User: How does a small protein grip a site that mixes aromatic rings, charged side chains and backbone groups available for hydrogen bonding? The target is a fimbrial protein from Pseudomonadota, and the binder is a 73-residue minibinder.

Target: MKKIHQLILLFGCLVSHNFVYANSLGNLAQYPPSKLDLTVITSEEGYPVLQPMEINLFSGKYYRLGINCPDVKDDLTGWRIEMSDLLRNSHLRLVTVGDIEIHLQGLSFNAIECDEIGSAHVSFVPIKPGAFDLYVGNVPSAVGRPIGESGVQAKGKFVIGKVIVN

Starting binder: GPKVVRAELTPSSNVDDIVNEYKDVFTEEELKQLKEILEELKEEINDKVPALKVLIVLQDGEPTVFYKIILNQ

The two are predicted to dock like this:
Amino acid sequence: MKKIHQLILLFGCLVSHNFVYANSLGNLAQYPPSKLDLTVITSEEGYPVLQPMEINLFSGKYYRLGINCPDVKDDLTGWRIEMSDLLRNSHLRLVTVGDIEIHLQGLSFNAIECDEIGSAHVSFVPIKPGAFDLYVGNVPSAVGRPIGESGVQAKGKFVIGKVIVN
Amino acid sequence: GPKVVRAELTPSSNVDDIVNEYKDVFTEEELKQLKEILEELKEEINDKVPALKVLIVLQDGEPTVFYKIILNQ
């Protein structure tokens, strides 16, 4: 019994060690990330719309997701895009705004706020399969926020998009 | 698509007049809901909140209320 277990462990260690490391290096060579863009548009009626409204991702794949903010033309076009459902179920690596990269080590965030034309990019690996809403609103992050703060405020949850992780 | 209401609320605003402008767009039940929302928002108007710019979006019977303080009165 002990002789057989020792041989299996020793053989398994040598073989697994070499092949696992080689395969891991091959997977790391999948840089650069798959690039995707979501564009925030203010509808003719004045509410935010994402294009595309739905994206399909694969768990364990590396993505760079761009959020493109619209030109703010009136007082109701500064939008806070809540993303926490997706991001808390993902591994975040970095955020890029213009030429500035913010490298994350075990950190996350909940939203990107569009106050003017521009873009932010999130580089991440989705982990948990599921359907994750992208929305604008005070729920749950802003419930009970007092009136009197500047900027656009929202009561409720207005779903503008969905990320499907397979 | 979603149904929308746009309004600017001041202390002098009449919520019934605003809701009445939308009688042909919304059901009676929806109009009651809009009235309740607009009355609640109007109660928040004071010296620090002199006016509100409001957009209400009704999507599948669920309202979302977007609003911003208008300080230039």

Advisor: It has to cover the nonpolar surface while finding partners for the polar groups it buries. At the start, the binder's third strand pairs with the backbone of target Gln153 and Lys155, and its sheet lies against target Tyr47, Trp79 and Phe158. Every structure, gain and loss described here is a computational estimate, not a measurement.

User: The first trial is Phe66→Tyr in the binder. This would impair recognition of the target. True?

Advisor: True, recognition is predicted to be impaired. Phe66, on the third strand, sits among target Trp79, Val136, Ala154 and Phe158, and the tyrosine version has no reliable bound arrangement. An added hydroxyl may be costly to bury with the surrounding side chains as they stand. The starting sequence remains the working design.

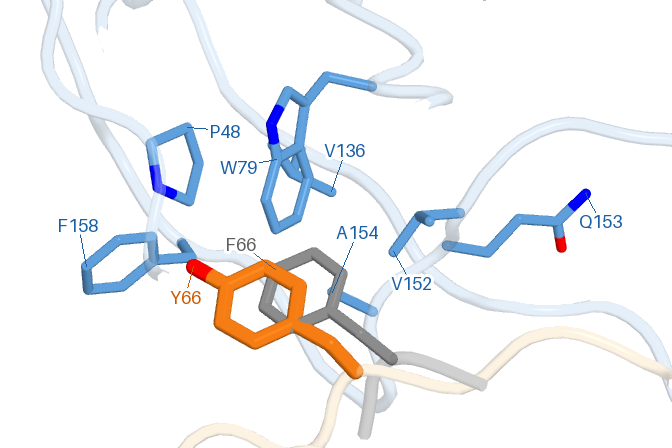
Phe66→Tyr near target Trp79, Val136 and Phe158, with the old side chain gray, the new one orange and target residues blue. Each close-up shows one of several predicted models, with close polar atoms joined by dashes; only those that persist from model to model count as bonds in the text.

User: Imagine a binder differing from the working design only by Val4→Gln. How would its affinity compare?

Advisor: Its predicted affinity is lower. Val4, on the first strand, rests against target Glu45 and Tyr47, but with glutamine the binder cannot be placed confidently. A compact, branched side chain may suit both the strand and the neighbouring ring better than a flexible amide does.

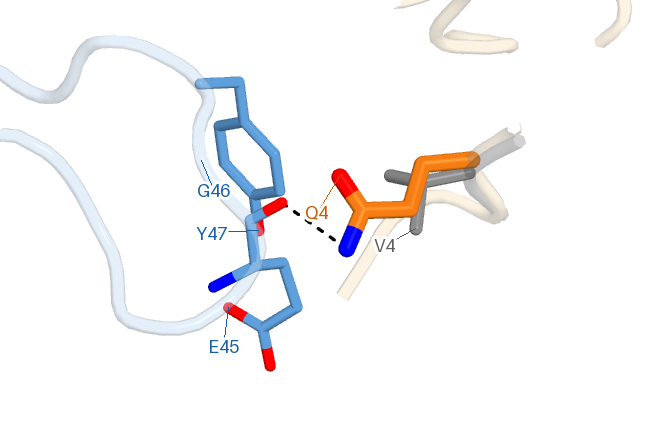
Val4→Gln beside target Glu45, Gly46 and Tyr47.

User: What does Val4→Lys + Lys68→Arg do to affinity?

Advisor: It lowers predicted affinity sharply. Binder Val4 meets target Glu45 and Tyr47, while Lys68, on the binder's third strand, meets target Asp75. Positive charges near those acids look reasonable, yet no dependable complex emerges. The loss cannot be assigned to either replacement alone.

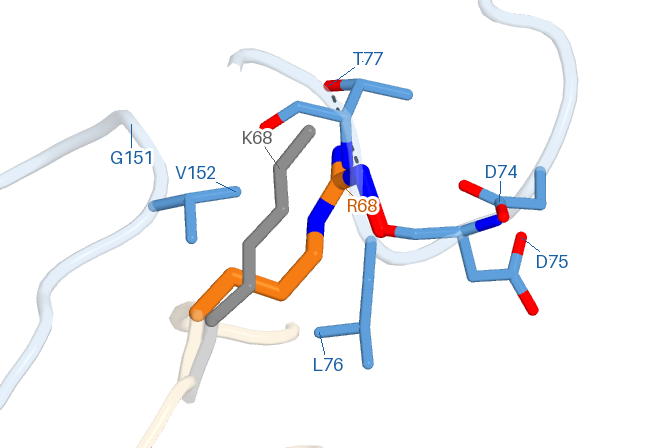
Lys68→Arg near target Asp75, Leu76 and Val152.

User: Rate Val57→Met as a modification to binding.

Advisor: Most likely beneficial, with a large predicted gain. Val57, on the second strand, touches target Tyr47 and Phe158. Methionine keeps both and also reaches target Pro48 and Trp79, suggesting that its longer, flexible chain fills nonpolar space that valine leaves open.

Nearby, binder Leu55 trades target Gly46 and Tyr47 for Trp79, and binder Arg6 gains a hydrogen bond to the backbone of target Gly46. Met57 enters the working design.

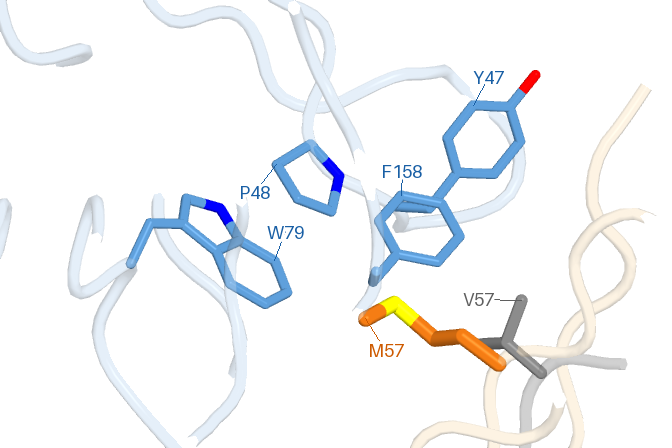
Val57→Met among target Tyr47, Pro48, Trp79 and Phe158.

User: Predict the effect of Lys68→Leu on complex formation.

Advisor: Complex formation is predicted to be strongly disfavoured. Binder Lys68 now lies against target Leu76 and Val152, while the leucine version has no trustworthy placement. Despite those greasy neighbours, lysine may fit better because it combines a hydrocarbon stem with a charged tip near target Asp75.

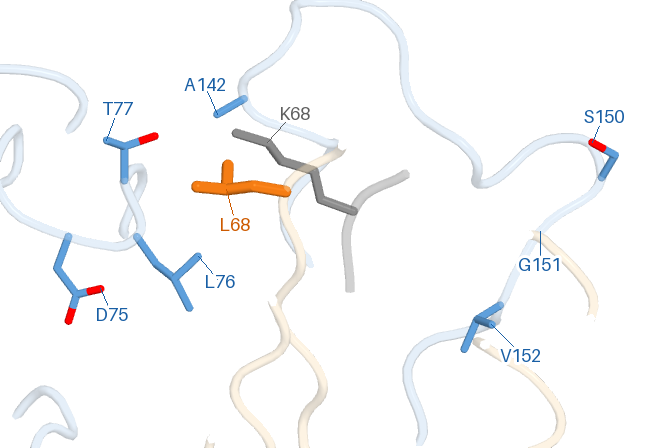
Lys68→Leu near target Asp75, Leu76 and Val152.

User: Val4→Leu would impair recognition. True?

Advisor: True, and the predicted impairment is large. Binder Val4 leans on target Tyr47, and with leucine the bound arrangement becomes uncertain. Both residues are nonpolar, so size or valine's preference for strands probably matters here.

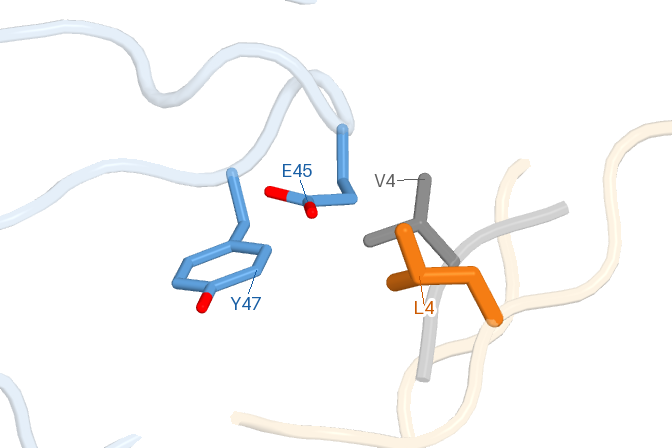
Val4→Leu beside target Glu45 and Tyr47.

User: Imagine the working design with only Ile69→Lys changed. How would its affinity compare?

Advisor: Higher affinity is predicted. Ile69, on the third strand, contacts target Gly148, whereas lysine only grazes target Gly151 and Gln153. Binder Phe66 also loses its contact with target Thr77. These contacts do not explain the gain, though lysine may be more comfortable at a partly exposed edge. Lys69 is carried forward with Met57.

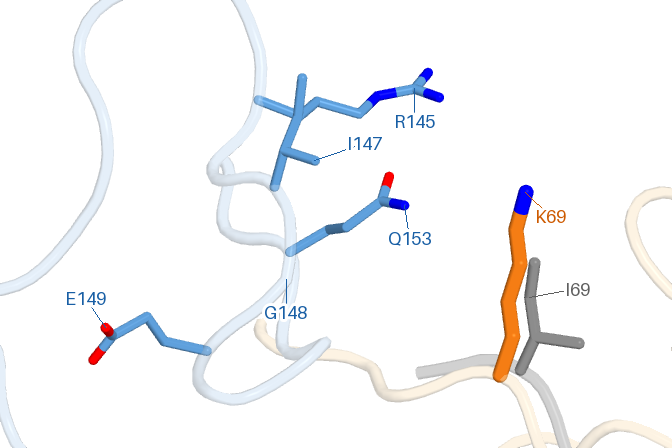
Ile69→Lys near target Ile147, Gly148, Glu149 and Gln153.

User: What does Gln59→Glu + Phe66→Leu do to affinity?

Advisor: It greatly lowers the computed affinity. Gln59, on the second strand, touches target Phe158 and hydrogen-bonds to the backbone of target Val159. Binder Phe66 nestles among target Trp79, Val136, Gly137, Val152 and Ala154. The variant yields no convincing complex. Glutamate lacks the amide's hydrogen bond donor and leucine offers less surface than a ring, so either or both could be responsible.

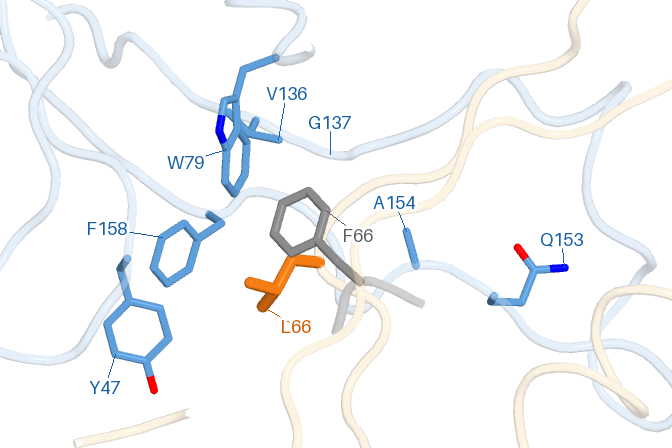
Phe66→Leu among target Trp79, Val136, Gly137 and Ala154.

User: How would you rate Arg6→Ile for binding?

Advisor: Most likely harmful, with a large predicted loss. Arg6, on the first strand, hydrogen-bonds to the backbone of target Gly46 and forms a salt bridge with target Asp75. Isoleucine can do neither and merely brushes target Glu45 and Gly46. This position appears to need reach and a polar end.

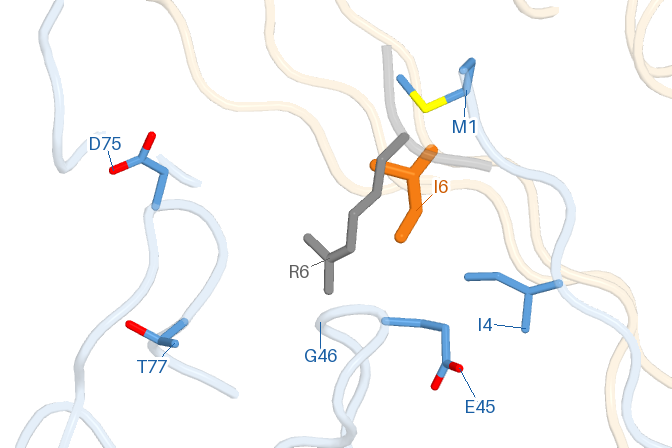
Arg6→Ile near target Glu45, Gly46 and Asp75.

User: Predict how Gln59→Lys affects complex formation.

Advisor: It is predicted to be heavily disfavoured. Binder Gln59 lies against target Phe158 and Val159 and bonds to the latter's backbone, while lysine retains only a faint touch on Phe158. Binder Met57 also loses target Pro48, and binder Lys68 loses target Leu76 and Val152. The neutral amide may help seat the whole sheet.

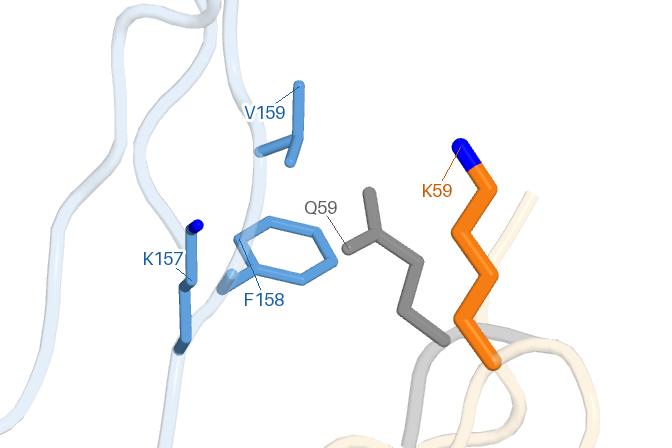
Gln59→Lys beside target Lys157, Phe158 and Val159.

User: Gln59→Lys + Thr64→Tyr would impair recognition. True?

Advisor: True, severe impairment is predicted. Thr64, on the third strand, fits against target Gly156, Lys157 and Phe158 and hydrogen-bonds to the backbone there, close to where binder Gln59 holds target Val159. With both replaced, no reliable placement is found. Tyrosine may be too bulky, but Gln59→Lys is already damaging alone, so the tyrosine's own effect is unknown.

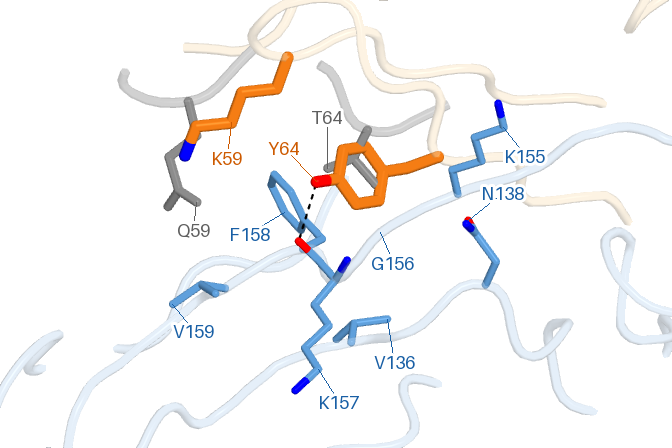
Gln59→Lys + Thr64→Tyr near target Gly156, Lys157, Phe158 and Val159.

User: Suppose the only difference from the working design is Tyr67→Arg. How would affinity compare?

Advisor: Much lower affinity is expected. Tyr67, on the third strand, pairs backbone to backbone with target Gln153, and also rests on and hydrogen-bonds to that residue. Arginine loses these contacts and only skims target Arg145 and Ile147, while neighbouring binder residues lose some packing too. The ring may steady the strand pairing, and a positive charge near target Arg145 could be unwelcome.

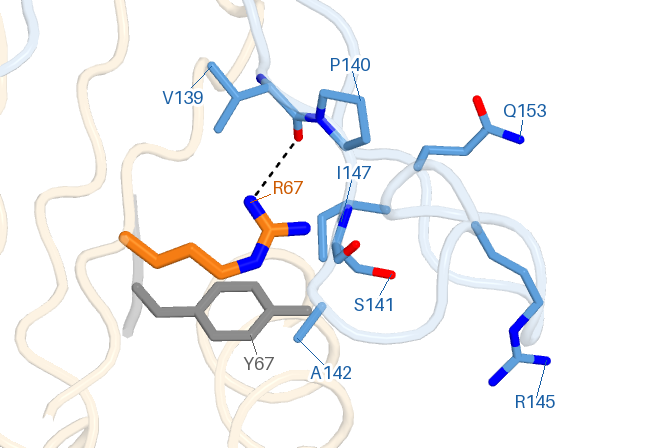
Tyr67→Arg near target Arg145, Ile147 and Gln153.

User: What does Lys68→Tyr do to affinity?

Advisor: It lowers modelled affinity by a wide margin. Lysine touches target Leu76 and Val152, whereas tyrosine touches target Asp75, Gly151 and Val152. Binder Thr64 also loses its packing against target Lys157. The ring finds neighbours, but like leucine it removes a positive charge near an acid, which may be the cost.

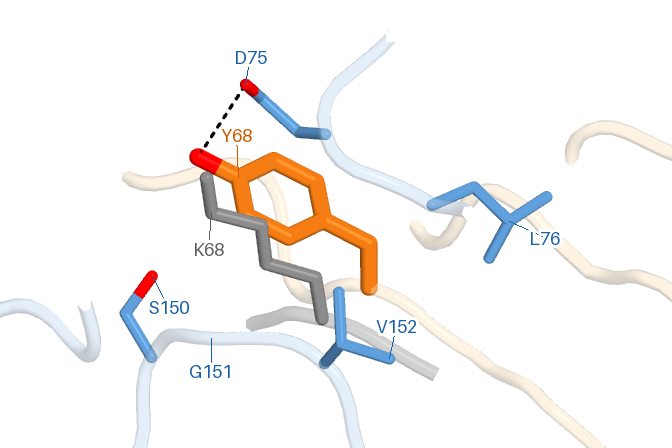
Lys68→Tyr beside target Asp75, Leu76, Gly151 and Val152.

User: Rate Gly1→Ser + Phe66→Tyr as a modification to binding.

Advisor: Most likely beneficial, according to the prediction. At the binder's tip, Gly1 has no steady contact, and serine just grazes target Tyr47. Binder Tyr66 keeps the ring's contacts with target Trp79, Gly137, Val152 and Ala154, gives up Val136 and adds a hydrogen bond to the Gly137 backbone. Binder Lys53 and Lys68 gain salt bridges to target Asp75, and binder Lys69 gains a backbone hydrogen bond to target Ser150.

Phe66→Tyr alone fares worse in the starting design. Met57 and Lys69 may now position the hydroxyl to find a partner, but Ser1 could also contribute, and this trial cannot divide the credit. Both replacements join the working design.

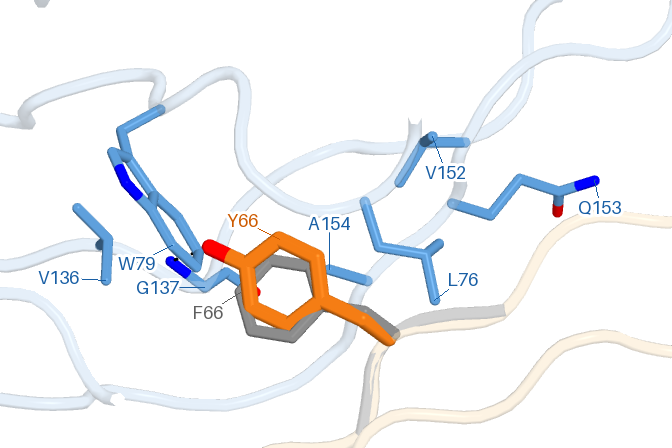
Phe66→Tyr among target Trp79, Gly137, Val152 and Ala154.

User: Val4→His would impair recognition. True?

Advisor: True, recognition is predicted to suffer greatly. Binder Val4 sits against target Glu45 and Tyr47, and histidine leaves the complex without a well-defined arrangement. Together with glutamine and leucine, this suggests a site that favours valine's small, branched shape.

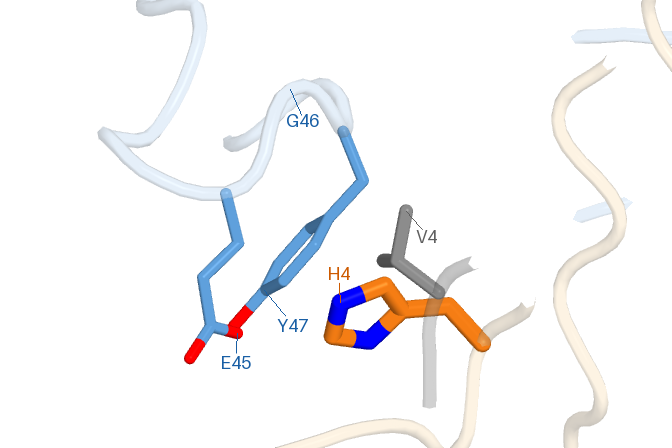
Val4→His beside target Glu45, Gly46 and Tyr47.

User: Glu44→Gln + Lys53→Ile would impair recognition. Is that so?

Advisor: It is, with a large predicted loss. Binder position 44, on the second helix, has no steady target contact before or after. Lys53, on the second strand, forms a salt bridge with target Asp75 and touches target Leu76, and isoleucine keeps only the latter contact.

The binder shifts. Its Arg6 trades the target Gly46 backbone for Asp75, its Met57 leaves target Pro48, and its Val65 loses backbone pairing with target Lys155. The missing lysine charge is the likelier cause, though neither replacement is tested alone. Neither is kept.

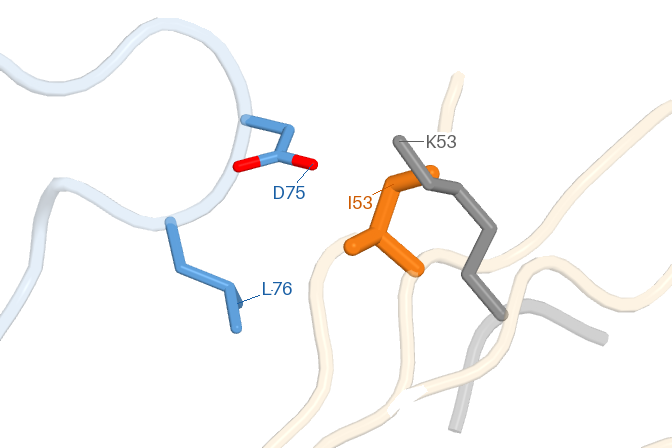
Lys53→Ile beside target Asp75 and Leu76.

User: Which design is best overall?

Advisor: The one carrying Gly1→Ser + Val57→Met + Phe66→Tyr + Ile69→Lys. It is predicted to bind far better than the start, and its interface is modelled with confidence.

Final binder: SPKVVRAELTPSSNVDDIVNEYKDVFTEEELKQLKEILEELKEEINDKVPALKVLIMLQDGEPTVYYKKILNQ

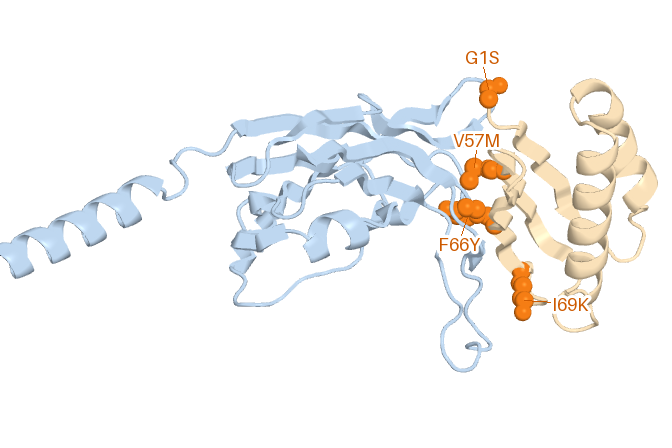
The final complex, with the target pale blue, the binder pale orange and side chains that differ from the start as orange spheres.

User: What does this target want from a binder?

Advisor: The predictions favour a nonpolar centre with well-placed polar groups around it. At the centre, binder position 57 suits a long, flexible methionine against target Tyr47, Pro48 and Phe158. Binder position 66 suits an aromatic ring beside target Trp79, with tyrosine favoured only in the company of the other retained replacements.

Along the edge, binder Val65 and Tyr67 pair with the backbone of target Lys155 and Gln153, while binder Arg6, Gln59 and Thr64 offer hydrogen bonds to other target backbone groups. Lysines at binder positions 53 and 68 complement target Asp75, and lysine is preferred to isoleucine at binder position 69 for reasons that remain unclear.

In the binder, the predictions argue against enlarging Val4, putting a charge at position 59, exchanging Tyr67 for arginine, or trading the positive side chains at 6, 68 and probably 53 for hydrophobic ones.